Researcher: The target is the rhodanese domain of tRNA 2-selenouridine synthase from Shewanella baltica, and the binder is an antibody Fv.

Target sequence: FLNQHPIMDVRAPIEFTRGAFPNSTNLPLMLDSEREKVGTCYKQSGQQAAIALGHSLVNGPIKQQRIEAWTSYVKANPNAYLYCFRGGLRSQLTQQWLKEAGVEVPYIQGGYKAMRQYLIGVIE

Starting antibody: VH: QVQLVESGGGSVQPGRSLRLSCEASGFTFSDYEMHWVRQPPGKGLEWVSSIAKDPSSTAYADSVKGRFTISRDNARNSLYLQMNSLRLEDTAFYYCAKAVLDLEDFTFYFDYWGQGTLVTVSS VL: QSVLTQPPSASGTPGQRVTISCSGSSSNIGTNPVYWYQQLPGTAPKLLIYRDDERPSGVPDRFSGSRSGTSASLAISGLRSEDEADYYCAAQELGPTVIMVFGTGTKVTVL

Where is the site?

Modeller: It spans a helical stretch carrying Y42 and Q47, a loop around R86, and the helix that follows. Numbering is sequential along each chain. Antibody residues are marked heavy or light, and unmarked ones are the target's. Every structure and outcome here comes from prediction, with nothing measured in a lab.

Researcher: What happens with heavy K53→S + heavy D105→Y + light V98→S?

Modeller: The mutant comes out far behind in the prediction, so we keep the starting design. There, heavy K53 lies against Q44, heavy D105 forms a salt bridge with R86, and light V98 rests on Q47. The mutant has no reliable placement, and no single mutation can be blamed.

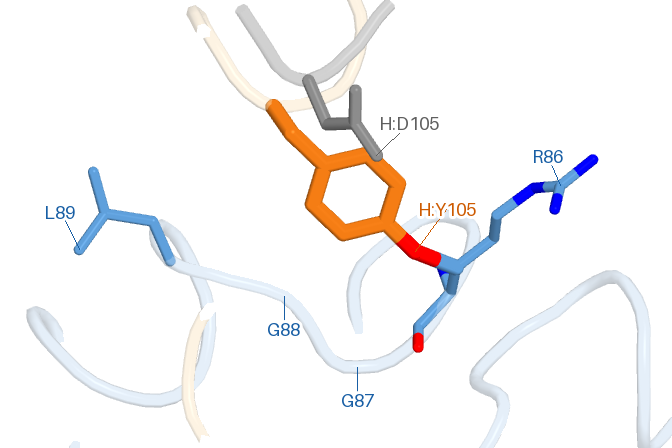
Heavy D105→Y near R86, G87, G88 and L89, with the old side chain gray, the new one orange and target residues blue. These views use one predicted model apiece and draw its polar contacts as dashes; the text follows the consensus of the predictions, so the two can differ.

Researcher: And light G30→M?

Modeller: It comes out ahead and becomes the parent. The glycine only grazes G87, Q92 and Y107, and the methionine makes no lasting contact, so the benefit may be indirect. Elsewhere, light D52 gains a salt bridge with R86, and heavy E104 loses an unfavorable approach to the similarly charged E15.

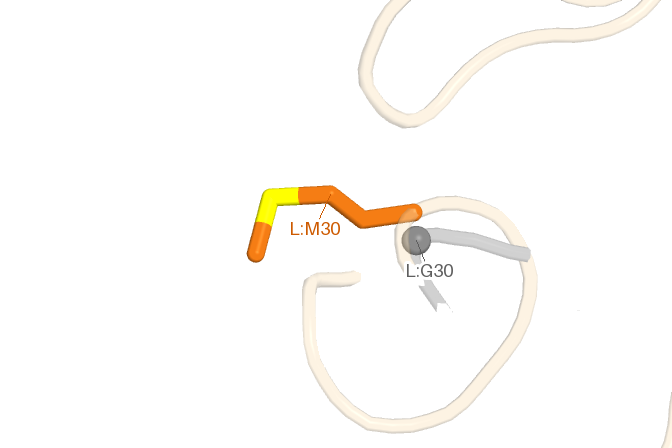
Light G30→M, with the old binder overlaid on the new pose and no target residue close enough to draw.

Researcher: How about heavy S57→R + heavy A59→R + light V98→I?

Modeller: This falls far behind the parent, where heavy S57 sits against S45, heavy A59 brushes Q48, and light V98 meets Q47. Long, charged arginines might crowd this edge, but the mutant's pose is too uncertain to tell.

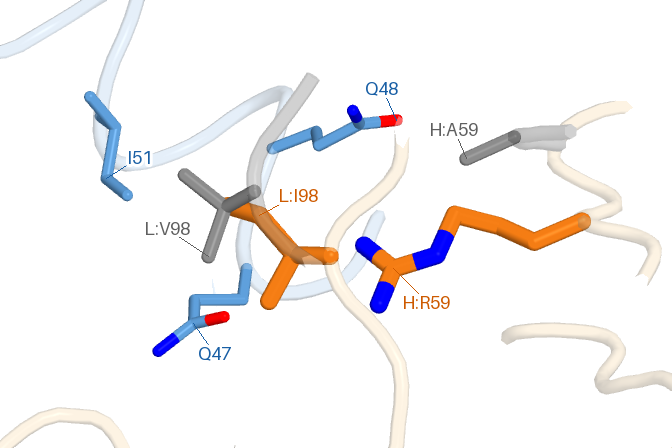
Light V98→I and heavy A59→R near Q47, Q48 and I51.

Researcher: What does heavy L103→G + light P33→V do?

Modeller: The prediction puts it ahead, making it the new parent. Heavy position 103 trades packing against Y42 and K43 for a backbone hydrogen bond to R35. Light P33 skims G87 and G88, whereas valine presses against R86. Glycine's flexibility may help the heavy CDR3 loop settle, but the two mutations' effects cannot be separated.

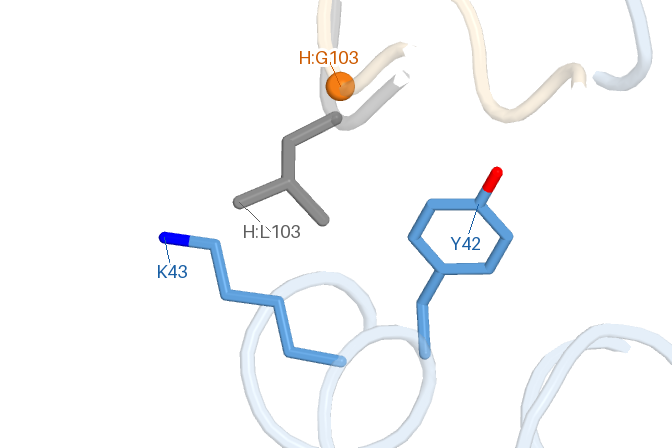
Heavy L103→G beside Y42 and K43.

Researcher: What about light N32→S + light R51→Y + light E93→D?

Modeller: This mutant comes out ahead, and all three mutations carry forward. Tyrosine at light 51 gives up a backbone hydrogen bond to R86 but keeps the packing without opposing one positive charge with another, a plausible benefit. Heavy D102 also gains a salt bridge to R86. Light S32 loses the asparagine's hydrogen bond to Q92, and light 93 stays peripheral. The credit belongs to the set.

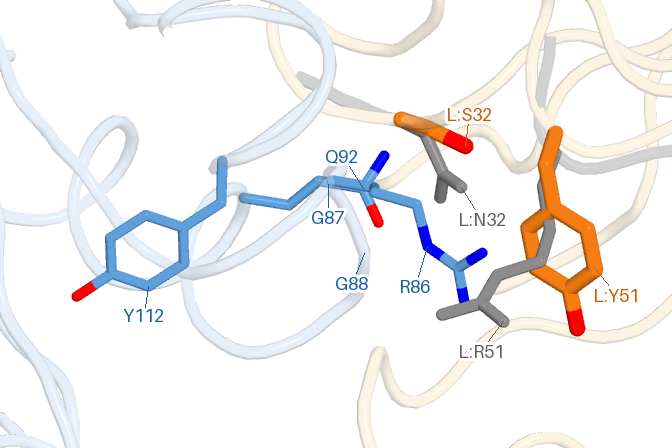
Light N32→S and light R51→Y near R86, G87, G88, Q92 and Y112.

Researcher: And heavy E104→F?

Modeller: It comes out about level, so the parent stays. Packing against F85 disappears, but the backbone hydrogen bond to R90 remains, suggesting that the acidic side chain is dispensable.

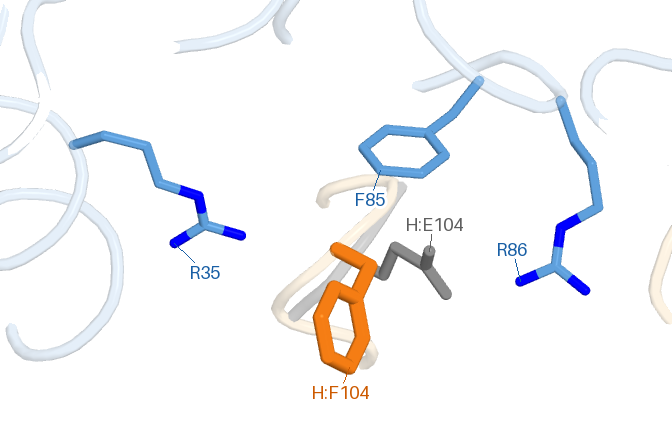
Heavy E104→F near R35, F85 and R86.

Researcher: How does heavy L101→N + light M30→G fare?

Modeller: It lands behind the parent. Heavy 101 still touches Y42, and light 30 keeps the backbone hydrogen bond it has by now formed with Q109. However, heavy F106 loses contact with R35, and light T31 with Y107. Either undoing the methionine or putting a polar amide against Y42's ring could be responsible.

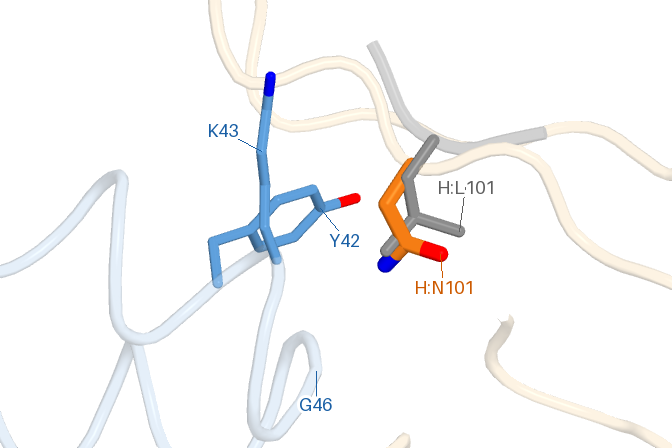
Heavy L101→N near Y42, K43 and G46.

Researcher: What comes of heavy D54→M + light D53→Q?

Modeller: The prediction places it behind. Heavy 54 bonds to Q44 through the backbone, which methionine preserves. Neutral glutamine at light 53 loses the salt bridge to K113, the likelier cost.

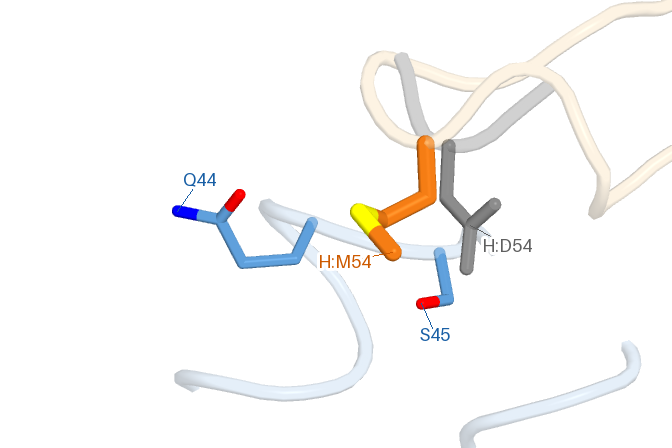
Heavy D54→M beside Q44 and S45.

Researcher: And light T31→R + light Y51→S?

Modeller: That drops far behind. Light T31 nestles against S91, Q92, Q95 and Y107, its backbone bonding to G88 and S91. Arginine retains only the Q92 contact, perhaps because it is too long for the space. Light S51 replaces ring packing on R86 with a backbone hydrogen bond, and heavy D102 loses its salt bridge there. Either mutation could contribute.

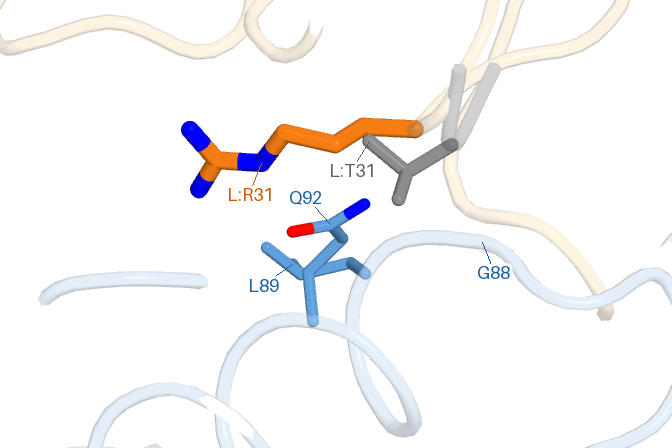
Light T31→R near G88, L89 and Q92, with the old binder overlaid on the new pose.

Researcher: What about heavy E104→S + heavy D105→G?

Modeller: The mutant finishes far behind, with no dependable pose. In the parent, heavy E104 contacts F85 and R90, while heavy D105 pairs with R86's charge and hydrogen-bonds to the backbone of R86, G87 and L89. Since heavy 104 tolerates phenylalanine, I suspect the lost aspartate, though it is never changed alone.

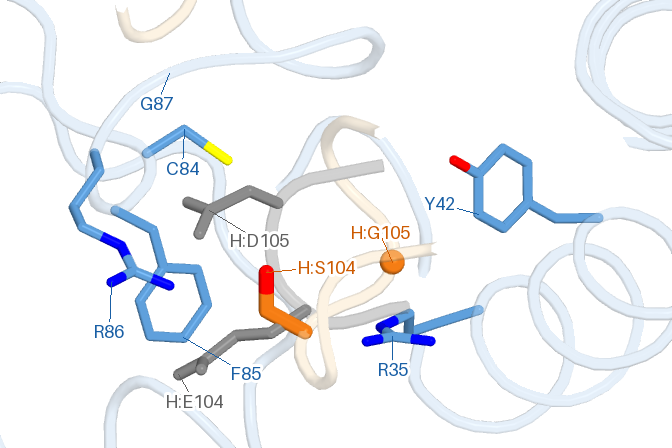
Heavy D105→G and heavy E104→S overlaid on the parent's pose, near R35, Y42, C84, F85, R86 and G87.

Researcher: How does heavy T107→F do?

Modeller: It comes out behind. The backbone bond to Y42 survives, and the ring adds contacts with R86, G87 and G88. Yet heavy D105 loses its packing and backbone hold on R86, so the added bulk may displace a better interaction.

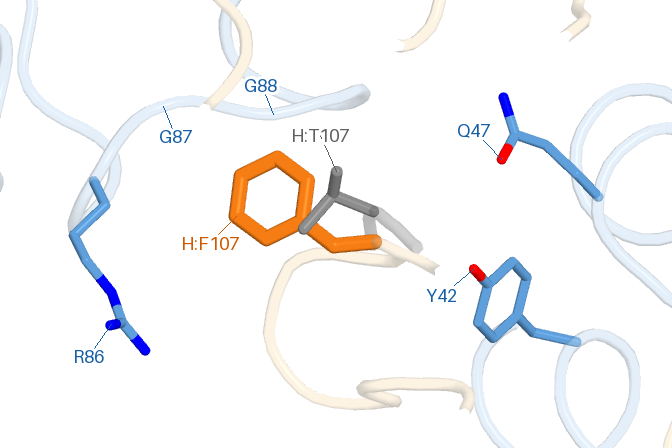
Heavy T107→F near Y42, Q47, R86, G87 and G88.

Researcher: And light I29→T + light Y51→F + light D53→Y?

Modeller: The prediction leaves it far behind. Light 29 remains marginal, and phenylalanine at light 51 still leans on R86. Light Y53 loses the K113 salt bridge, and the backbone bonds from light S27, light M30 and light T31 to Q92, Q109 and G88 disappear. That suggests light CDR1 shifts, though the responsible mutation is unclear.

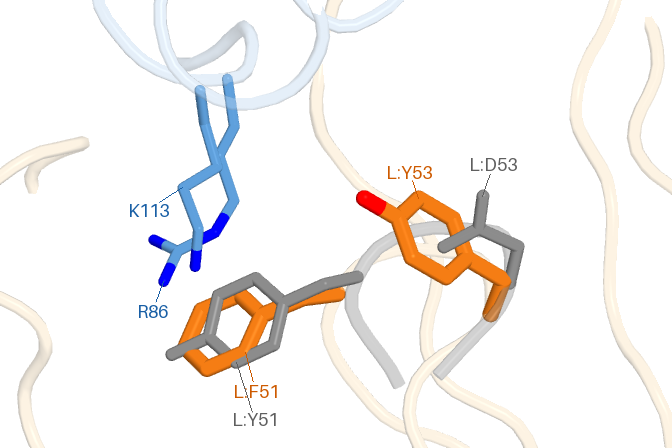
Light Y51→F and light D53→Y near R86 and K113.

Researcher: What does heavy L101→V give?

Modeller: It roughly ties, and the parent is kept. Valine maintains the contact with Y42 and also reaches K43, so a smaller hydrophobic side chain appears sufficient.

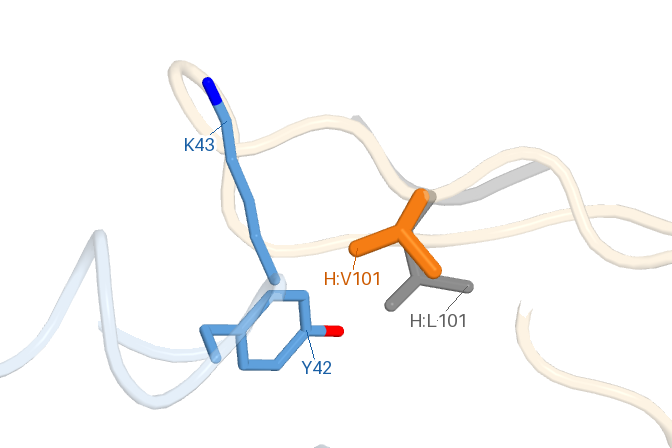
Heavy L101→V beside Y42 and K43.

Researcher: And heavy T107→A?

Modeller: This one comes out behind. The backbone bond to Y42 persists, so the contacts offer little explanation. With both larger and smaller replacements trailing, threonine's size or hydroxyl may support the loop's shape.

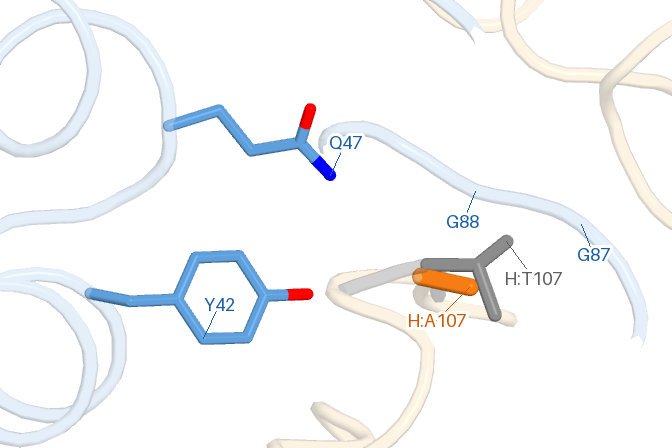
Heavy T107→A near Y42, Q47, G87 and G88.

Researcher: How about heavy F106→Y + light I29→L?

Modeller: It falls behind the parent. Heavy F106 fits among R35, V38, G39, Y42, L89 and R90. Tyrosine keeps most of this but loses R35 and a backbone bond to L89, while heavy D105 loses its R86 salt bridge. The hydroxyl may suit this partly hydrophobic pocket poorly, although light 29 also changes, losing its faint touch on Q109.

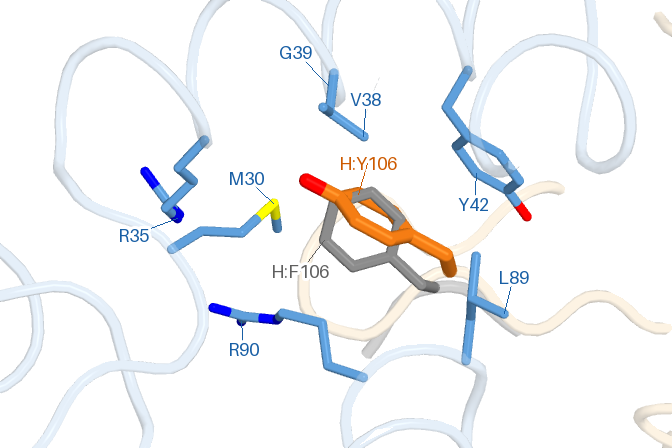
Heavy F106→Y among target residues M30, R35, V38, G39, Y42, L89 and R90.

Researcher: What about heavy D54→S + heavy D102→L?

Modeller: The prediction has it about even, so the parent stands. Serine preserves the backbone bond to Q44, and leucine merely brushes Y42. Both heavy 102 and heavy D105 lose their salt bridges to R86, so those pairings seem replaceable, perhaps offset here by new contacts with G87 and Q92.

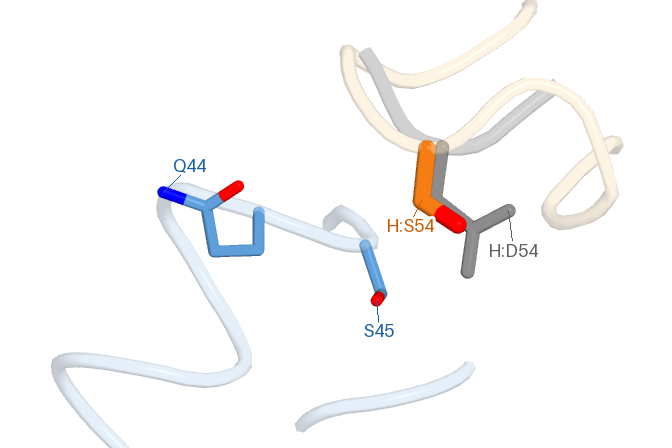
Heavy D54→S beside Q44 and S45.

Researcher: Which design is best overall?

Modeller: The one carrying heavy L103→G + light G30→M + light N32→S + light P33→V + light R51→Y + light E93→D. It comes out far ahead of the start, with a confidently predicted interface.

Final antibody: VH: QVQLVESGGGSVQPGRSLRLSCEASGFTFSDYEMHWVRQPPGKGLEWVSSIAKDPSSTAYADSVKGRFTISRDNARNSLYLQMNSLRLEDTAFYYCAKAVLDGEDFTFYFDYWGQGTLVTVSS VL: QSVLTQPPSASGTPGQRVTISCSGSSSNIMTSVVYWYQQLPGTAPKLLIYYDDERPSGVPDRFSGSRSGTSASLAISGLRSEDEADYYCAAQDLGPTVIMVFGTGTKVTVL

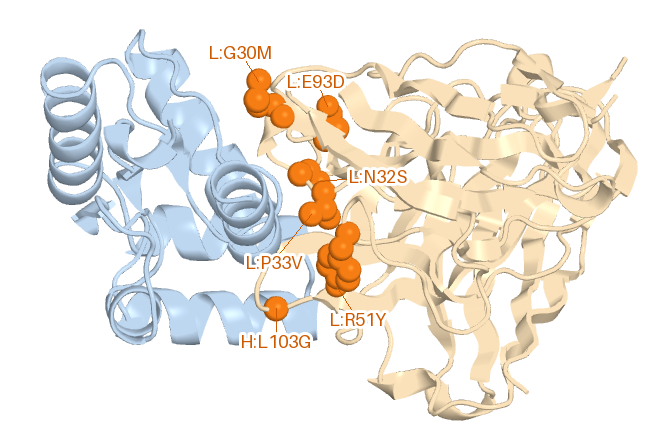
The final complex, with the target pale blue, the binder pale orange and side chains differing from the start as orange spheres.

Researcher: So what does this target want from a binder?

Modeller: The predictions favor a heavy CDR3 with phenylalanine at 106 between Y42 and L89, aspartate at 105 against the R86–G87 backbone, and threonine at 107. Heavy 101 accepts leucine or valine, while heavy 54, 102 and 104 tolerate the swaps to serine, leucine and phenylalanine, respectively.

On the light chain, they favor methionine at 30, a compact threonine at 31, tyrosine at 51 against R86, and an acid at 53 facing K113. Glycine at heavy 103 and valine at light 33 work as a pair.

Avoid enlarging or trimming heavy T107. More tentatively, since the evidence comes from combined mutations, avoid removing heavy D105 or light D53, adding a hydroxyl at heavy 106, or placing arginine at light 31, light 51, heavy 57 or heavy 59.